Fitting an antibody to a charged patch on a CENP-V/GFA protein

Charged side chains are comfortable in water, and a binder that covers them has to offer something in return. That is the problem posed by this site on a CENP-V/GFA domain-containing protein from Pseudomonadota, where arginines and glutamates sit among histidines, prolines and stretches of accessible backbone. The binder is an antibody Fv. Every structure and outcome here is computed, with effects judged by comparing modelled interfaces, and nothing is measured.

The target: MTAAVATLSGGCHCGRIRVAFATTLEPRELAPRACDCDFCRKHGAAWISDPAGSLRVEAEPASALRSYRQGSETARLLLCAHCGVVVAVGYAEQGRIWAAVNAGCLDDATALAGAVPASPQQLTAEQKVERWRQLWIADVQLPVSIDAL

The starting design: VH: EVQLQESGPSLVKPSQTLSLTCSVTGDSVTSGVVSWIRKFPGNKLEYMGYINYDGDTYYHPSLKSRISITRDTSKNQYYLQLNSVTTEDTATYYCARHFGYYWGQGTSVTVSS VL: DIVLTQSPATLSVTPGDSVSLSCRASQSVGKVLHWYQQKSHESPRLLIKYGSHLRSGIPSRFSGSGSGTDFTLSINSVETEDFGMYFCQQGYGEPITFGGGTKLEIK

In silico complex, binder last:
Amino acid sequence: MTAAVATLSGGCHCGRIRVAFATTLEPRELAPRACDCDFCRKHGAAWISDPAGSLRVEAEPASALRSYRQGSETARLLLCAHCGVVVAVGYAEQGRIWAAVNAGCLDDATALAGAVPASPQQLTAEQKVERWRQLWIADVQLPVSIDAL
Amino acid sequence: EVQLQESGPSLVKPSQTLSLTCSVTGDSVTSGVVSWIRKFPGNKLEYMGYINYDGDTYYHPSLKSRISITRDTSKNQYYLQLNSVTTEDTATYYCARHFGYYWGQGTSVTVSS
Amino acid sequence: DIVLTQSPATLSVTPGDSVSLSCRASQSVGKVLHWYQQKSHESPRLLIKYGSHLRSGIPSRFSGSGSGTDFTLSINSVETEDFGMYFCQQGYGEPITFGGGTKLEIK
């Protein structure tokens, strides 16, 4: 629908995983959301997304991409199996995927707004899914099916 | 736009070392990899290896004892060294960026006495 | 190593014909198969990633299909600039490997 105004590229440290986030927002309108859950704090992860944008994740070899779910969460953290860097988080249902990108993995994040704290772990499971459908990137391509991760 | 250009000798004698340079322009990215690929006579392609910005490498197992890939980040240049070449190393050598989205134009190398 | 077998080795056609090029893998690579075009004295040009994802800027007459071990590159209504070599490449496992190529030539 709306044309992208910027593409933000990044990846893991070893280079086996690359991400490209095409956004309809000016980069200065994107404030990374620093989730206060224990995993995100340990990784220094902060998430950006645009529901009208797109995300492409590539991995070579494809086996370099791994997922991790903490506890009973239905979202999956996407990491490099070789260097351990978390690049994205995704949620899948009924053949659809929504995702957010770890701003720490972008090659150049200097144009982004400053990170803001977020506490989504205070939401119920149903509220989290509704939040993801509304907030996260809805046009997502991964190198393998998320169910195979 | 990202551009890659290979350079180096077009003729190398057997048992010598092949040294090639990949110069990258139009790319301010400090992550990802630069890869080396070669194409033999007869159109067979071989993925030789790659290097990331911090100097970490991957080498094809068949080449691991002879190959060295290095870089100079201040010049945005990446280097291929292949030791102890034989006529079987005669090929066109390419560097590539961003998982094959960008390729250099290639440099033809003949190994002959 | 994962071997990719491309067929036919050579395909002779007239501009305007529609063609299909085959790539078969020795074991499943899921959807992780990519297609390149290489014209005489040029570098490879990426056409399709992950079986069917057309690269931005590549004409829509190119399409890809398949998964697992059997993949197809299709060209609807071949144009004169399409003649050259076509290679498949798997990105599923290391070492990364290429097929032997299909030469598309004018009849």

Numbering runs sequentially along each chain, without a standard antibody scheme. Binder residues are marked heavy or light, and all others belong to the target. Each trial edits the incumbent, the best design so far, and is compared with it.

Does heavy Y101F hurt binding? Prediction: yes, badly. The CDR-H3 tyrosine lies against E58 and hydrogen bonds to it, while the variant yields no reliable pose. Phenylalanine keeps the ring and drops only the hydroxyl, which suggests that the glutamate needs a polar partner here.

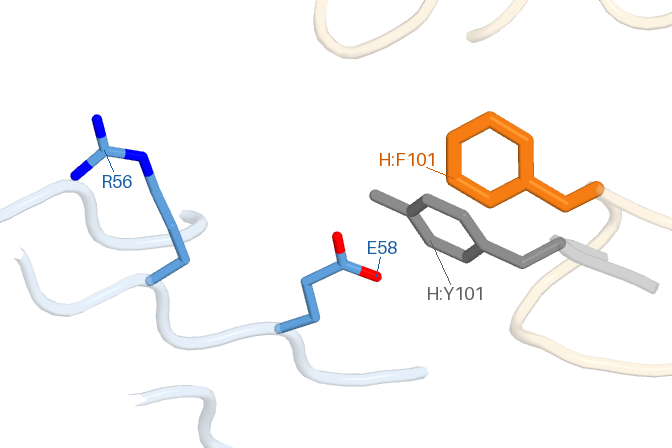
Heavy Y101F beside target R56 and E58, with the old side chain gray, the new one orange and the target's residues blue. Each close-up shows one of several predicted models, with close polar atoms joined by dashes; the text counts only contacts that most of the models share.

Do heavy N52L, light K49R and light Y50R together improve or worsen binding? Prediction: they worsen it greatly. In the incumbent, heavy N52 hydrogen bonds to the H13 backbone, light K49 forms a salt bridge with E58, and light Y50 rests on E58 and P143 while bonding to the A59 backbone. The variant cannot be placed with confidence, and the blame cannot be divided.

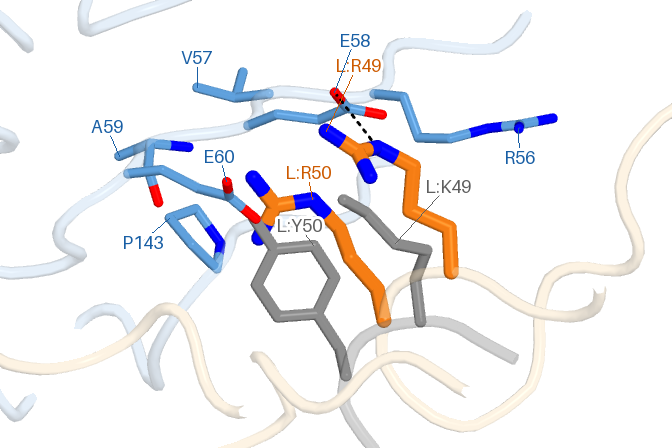
Light Y50R and K49R near target E58, A59 and P143.

What is the effect of heavy V33S? Prediction: unfavourable. The CDR-H1 valine sits against G15, but serine makes no lasting contact. Heavy Y53 settles onto H13, while heavy N52 and D54 lose their hydrogen bonds to it. Nonpolar bulk at heavy 33 may help seat the neighbouring loop.

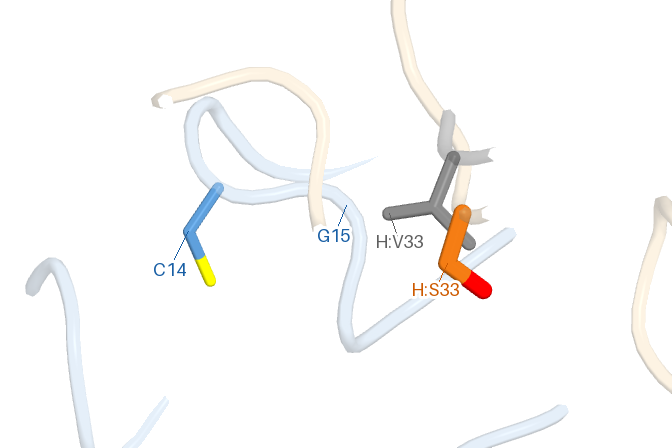
Heavy V33S near target C14 and G15.

Would heavy F99Q weaken binding? Prediction: yes, severely. This CDR-H3 ring spans R16, R18, E58, A59 and E60, and with glutamine the model finds no convincing complex. Charged side chains have nonpolar stems, which a broad ring probably covers better than a flexible amide.

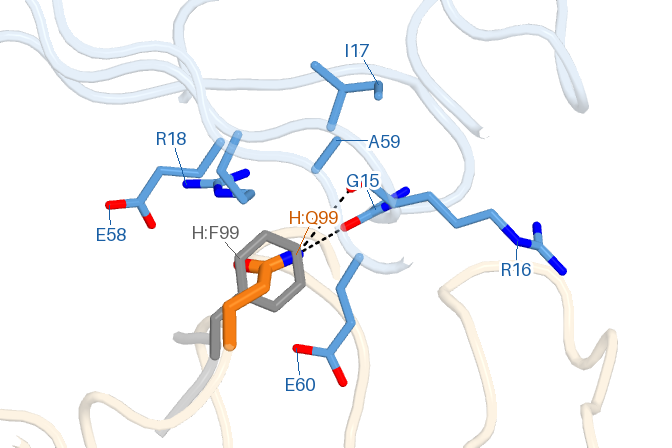
Heavy F99Q among target R16, R18, E58, A59 and E60.

Is binding better or worse with heavy Y50Q? Prediction: worse. The CDR-H2 tyrosine leans on R16 and hydrogen bonds to it, whereas glutamine only grazes E60. Heavy N52 and Y53 find new contacts, but the bonds from heavy N52 and D54 to H13 disappear. The ring seems to help hold this loop in position.

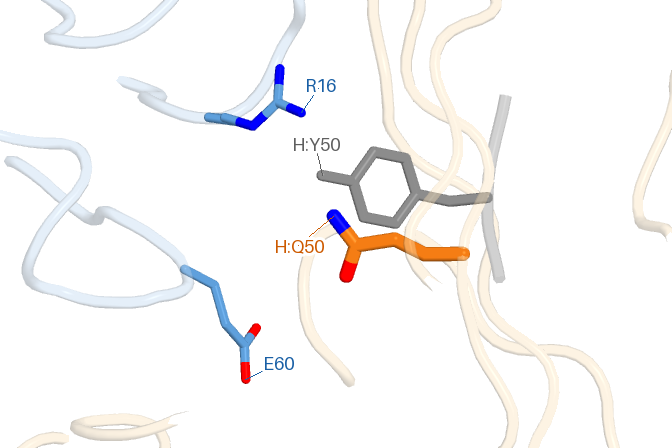
Heavy Y50Q near target R16 and E60.

How does heavy D56S affect binding? Prediction: very unfavourably. The CDR-H2 aspartate only brushes H13, yet the serine variant has no dependable pose. The contacts do not explain so large a loss.

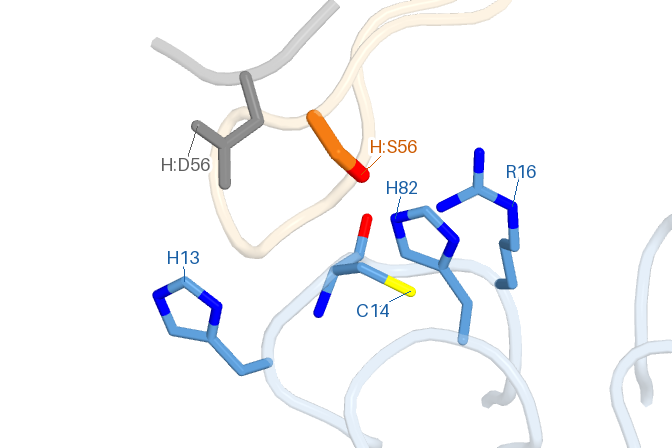
Heavy D56S, laid onto the earlier design's pose, near target H13, R16 and H82.

Does light G93V cost any binding? Prediction: no, it helps. The CDR-L3 glycine skims P61, and valine merely skims P61 and S63, but the backbone of neighbouring light Y92 gains a hydrogen bond to S63. Valine allows fewer backbone shapes than glycine, so it may steady the loop. The edit joins the incumbent.

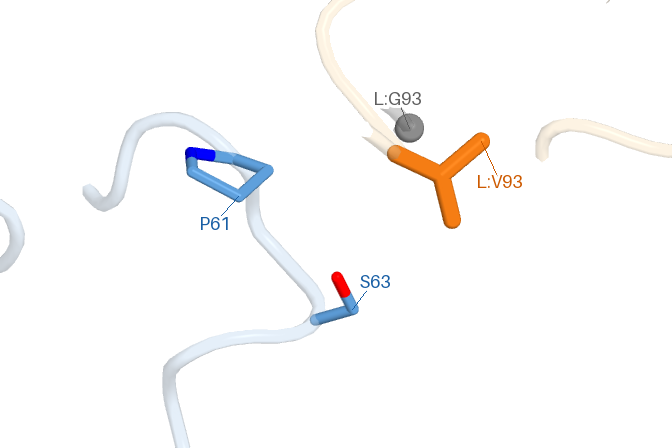
Light G93V beside target P61 and S63.

Which way do heavy N52D, Y53N and H98S, with light E94D, move binding? Prediction: they improve it. Heavy D52 stays against C14 and adds a salt bridge with R16. Heavy N53, where tyrosine had no stable contact, takes over the hydrogen bond to the H13 backbone and pairs backbones with C14. Heavy 98 remains out of contact, and light 94 stays on P61.

Elsewhere, heavy T30, Y47 and D56 gain hydrogen bonds to R18, E60 and H82 respectively, while heavy S31 loses its bonds to R18 and D107 and heavy V33 eases off G15. Pairing an acid with R16 is a plausible benefit, though no edit is tested alone. All four are carried forward.

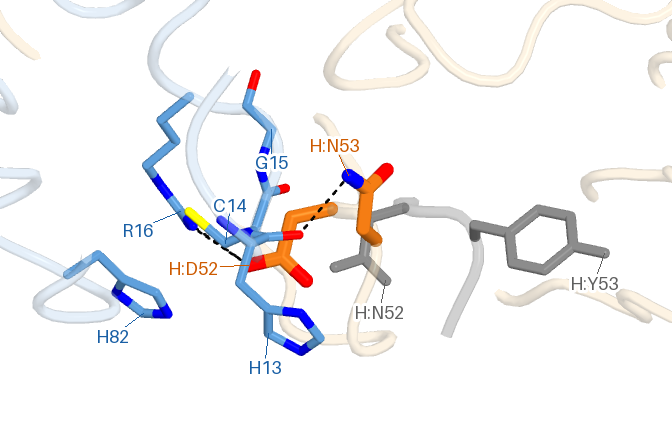
Heavy N52D and Y53N beside target H13, C14 and R16.

What comes of heavy N53L, F99V and Y101L, with light Y50M? Prediction: binding suffers greatly. Heavy L53 keeps the backbone pairing with C14 but loses the bond to H13. Heavy V99 trades the ring's broad coverage for a backbone bond to E60, heavy L101 lets go of E58, and light M50 retains only P143. Stripping the aromatics from around E58 is a likely cause, consistent with the single edits at heavy 99 and 101.

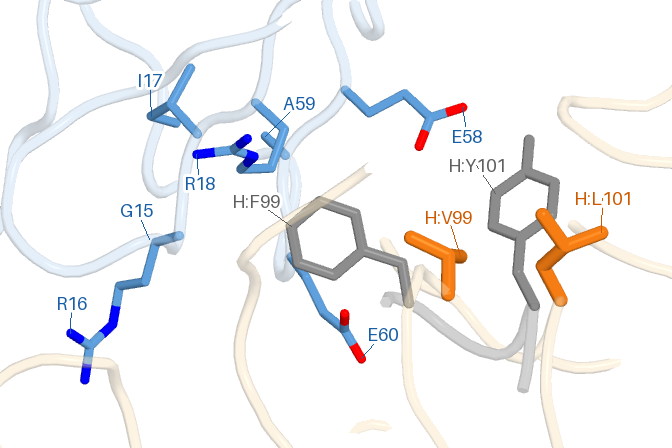
Heavy F99V and Y101L near target R16, R18, E58 and E60.

Do heavy V33L, light G30E and light I96L harm binding? Prediction: no, it improves. Heavy L33 presses against R16 and E60, which valine hardly reaches. In CDR-L1, light E30 meets V144 where glycine has no steady contact, and light L96 adds P61 to its contact with E60. Heavy V29 slips off D107. Fuller packing may explain the shared gain, and all three edits enter the incumbent.

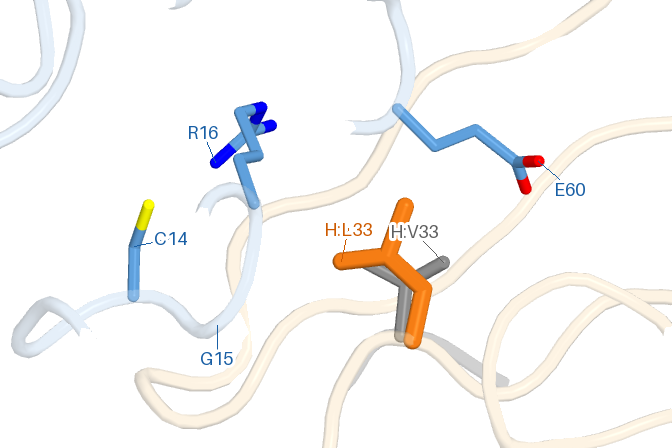
Heavy V33L beside target G15, R16 and E60.

Are heavy S31H, light Y50D and light G91R a gain or a loss? Prediction: a large loss. Heavy H31 lies against R18 and D107, where serine only grazes R18, and light R91 adds a salt bridge with E60 while keeping its backbone bond to A62. But light D50 gives up the tyrosine's contacts, heavy Y101 leaves E58 and heavy F99 leaves R16. The new charge pair apparently cannot offset this disruption.

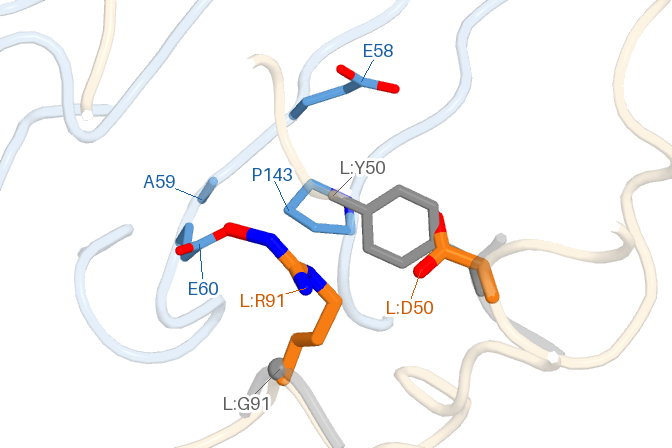
Light G91R and Y50D near target E58, A59, E60 and P143.

How does binding respond to heavy D54S, light V32R and light Y50D? Prediction: it falls sharply. Heavy S54 loosens the contact with H13. Light R32 keeps valine's contact with A62 and reaches P143 and the A59 backbone, both formerly held by light Y50. Light D50 pairs with R56 but sits close to the equally negative E58, and light K49 turns toward E60. Repulsion may contribute, although arginine and methionine at light 50 also appear in losing designs, so the missing tyrosine may matter more.

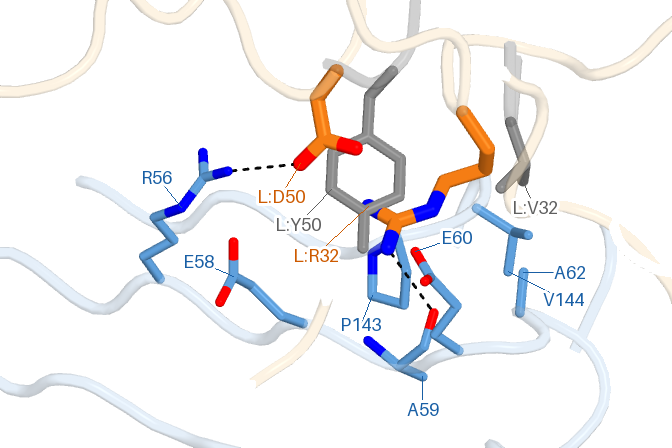
Light V32R and Y50D near target R56, E58, A59 and P143.

Is light H53R bad for binding? Prediction: no, it is essentially neutral. The CDR-L2 histidine rests on Q141, and arginine keeps that contact while adding a hydrogen bond to it and a salt bridge with E58. Perhaps E58, already served by light K49 and heavy Y101, gains little from another partner. The incumbent keeps histidine.

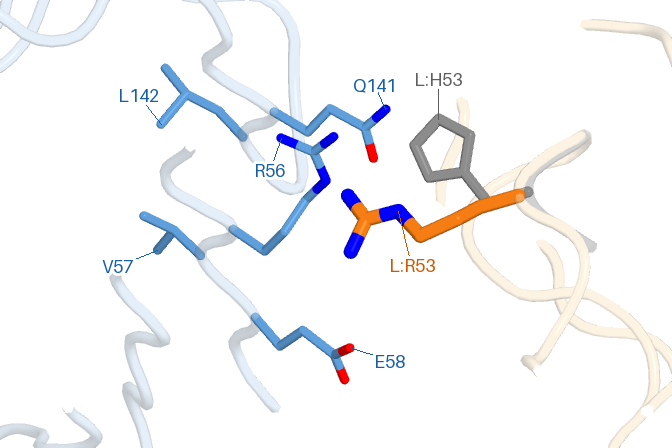
Light H53R beside target E58 and Q141.

Does combining heavy G32K with light Y92G, D94T and L96Y raise or lower binding? Prediction: it lowers it greatly. Heavy K32 loses even glycine's faint contact with G15 and R18. Light G92 surrenders the tyrosine's contact with V144 and its backbone bonds to A62 and S63. Light T94 leaves P61, light Y96 keeps P61 but loses E60, and light G91 no longer bonds to A62. Heavy Y50 regains R16, but the loosening of CDR-L3 probably outweighs that.

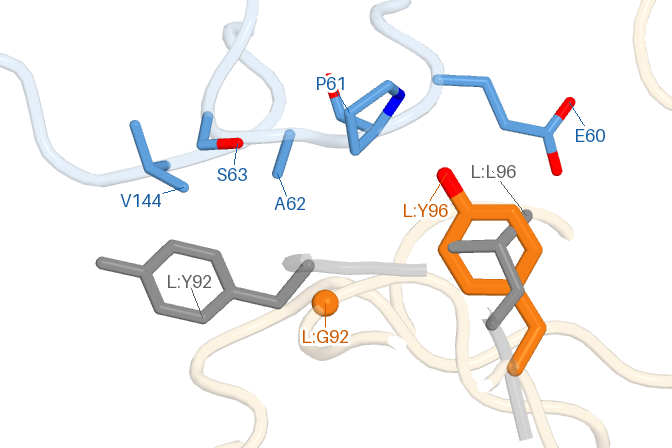
Light Y92G and L96Y near target E60, P61, A62, S63 and V144.

The best design overall is the incumbent that carries heavy V33L, N52D, Y53N and H98S with light G30E, G93V, E94D and I96L. Its modelled interface is confident, and its predicted binding is far better than the starting design's.

The final design: VH: EVQLQESGPSLVKPSQTLSLTCSVTGDSVTSGLVSWIRKFPGNKLEYMGYIDNDGDTYYHPSLKSRISITRDTSKNQYYLQLNSVTTEDTATYYCARSFGYYWGQGTSVTVSS VL: DIVLTQSPATLSVTPGDSVSLSCRASQSVEKVLHWYQQKSHESPRLLIKYGSHLRSGIPSRFSGSGSGTDFTLSINSVETEDFGMYFCQQGYVDPLTFGGGTKLEIK

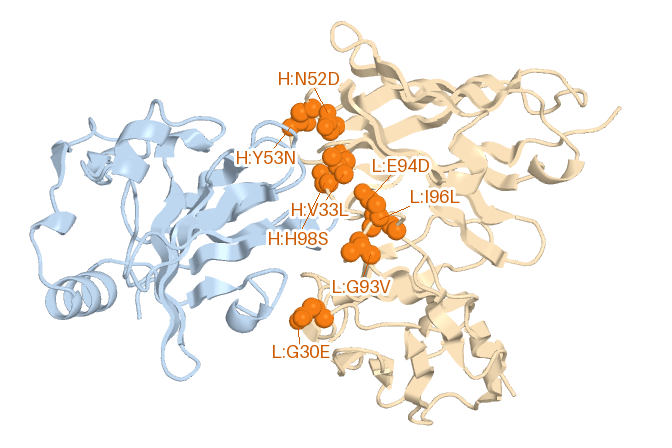
The whole final complex, with the target pale blue, the binder pale orange and the side chains that differ from the start as orange spheres.

For this target, the predictions favour an aromatic centre: phenylalanine at heavy 99 across R16, R18 and E58 to E60, and tyrosine at heavy 101 offering its hydroxyl to E58. Light Y50 and K49 complete the setting around E58, though they are only ever changed in groups. Single edits also support keeping tyrosine at heavy 50 and aspartate at heavy 56, and placing valine at light 93.

With less certainty, since they arrive in combinations, the predictions favour aspartate at heavy 52 for R16, asparagine at heavy 53 for the H13 backbone, and leucines at heavy 33 and light 96 against E60. CDR-L3 should keep its backbone bonds to A62 and S63, with light Y92 and E30 against V144.

They argue against removing the central rings, making heavy 33 small and polar, or putting an acid at light 50 beside E58. An extra salt bridge is no guarantee of better predicted binding, especially when existing packing is lost along the way.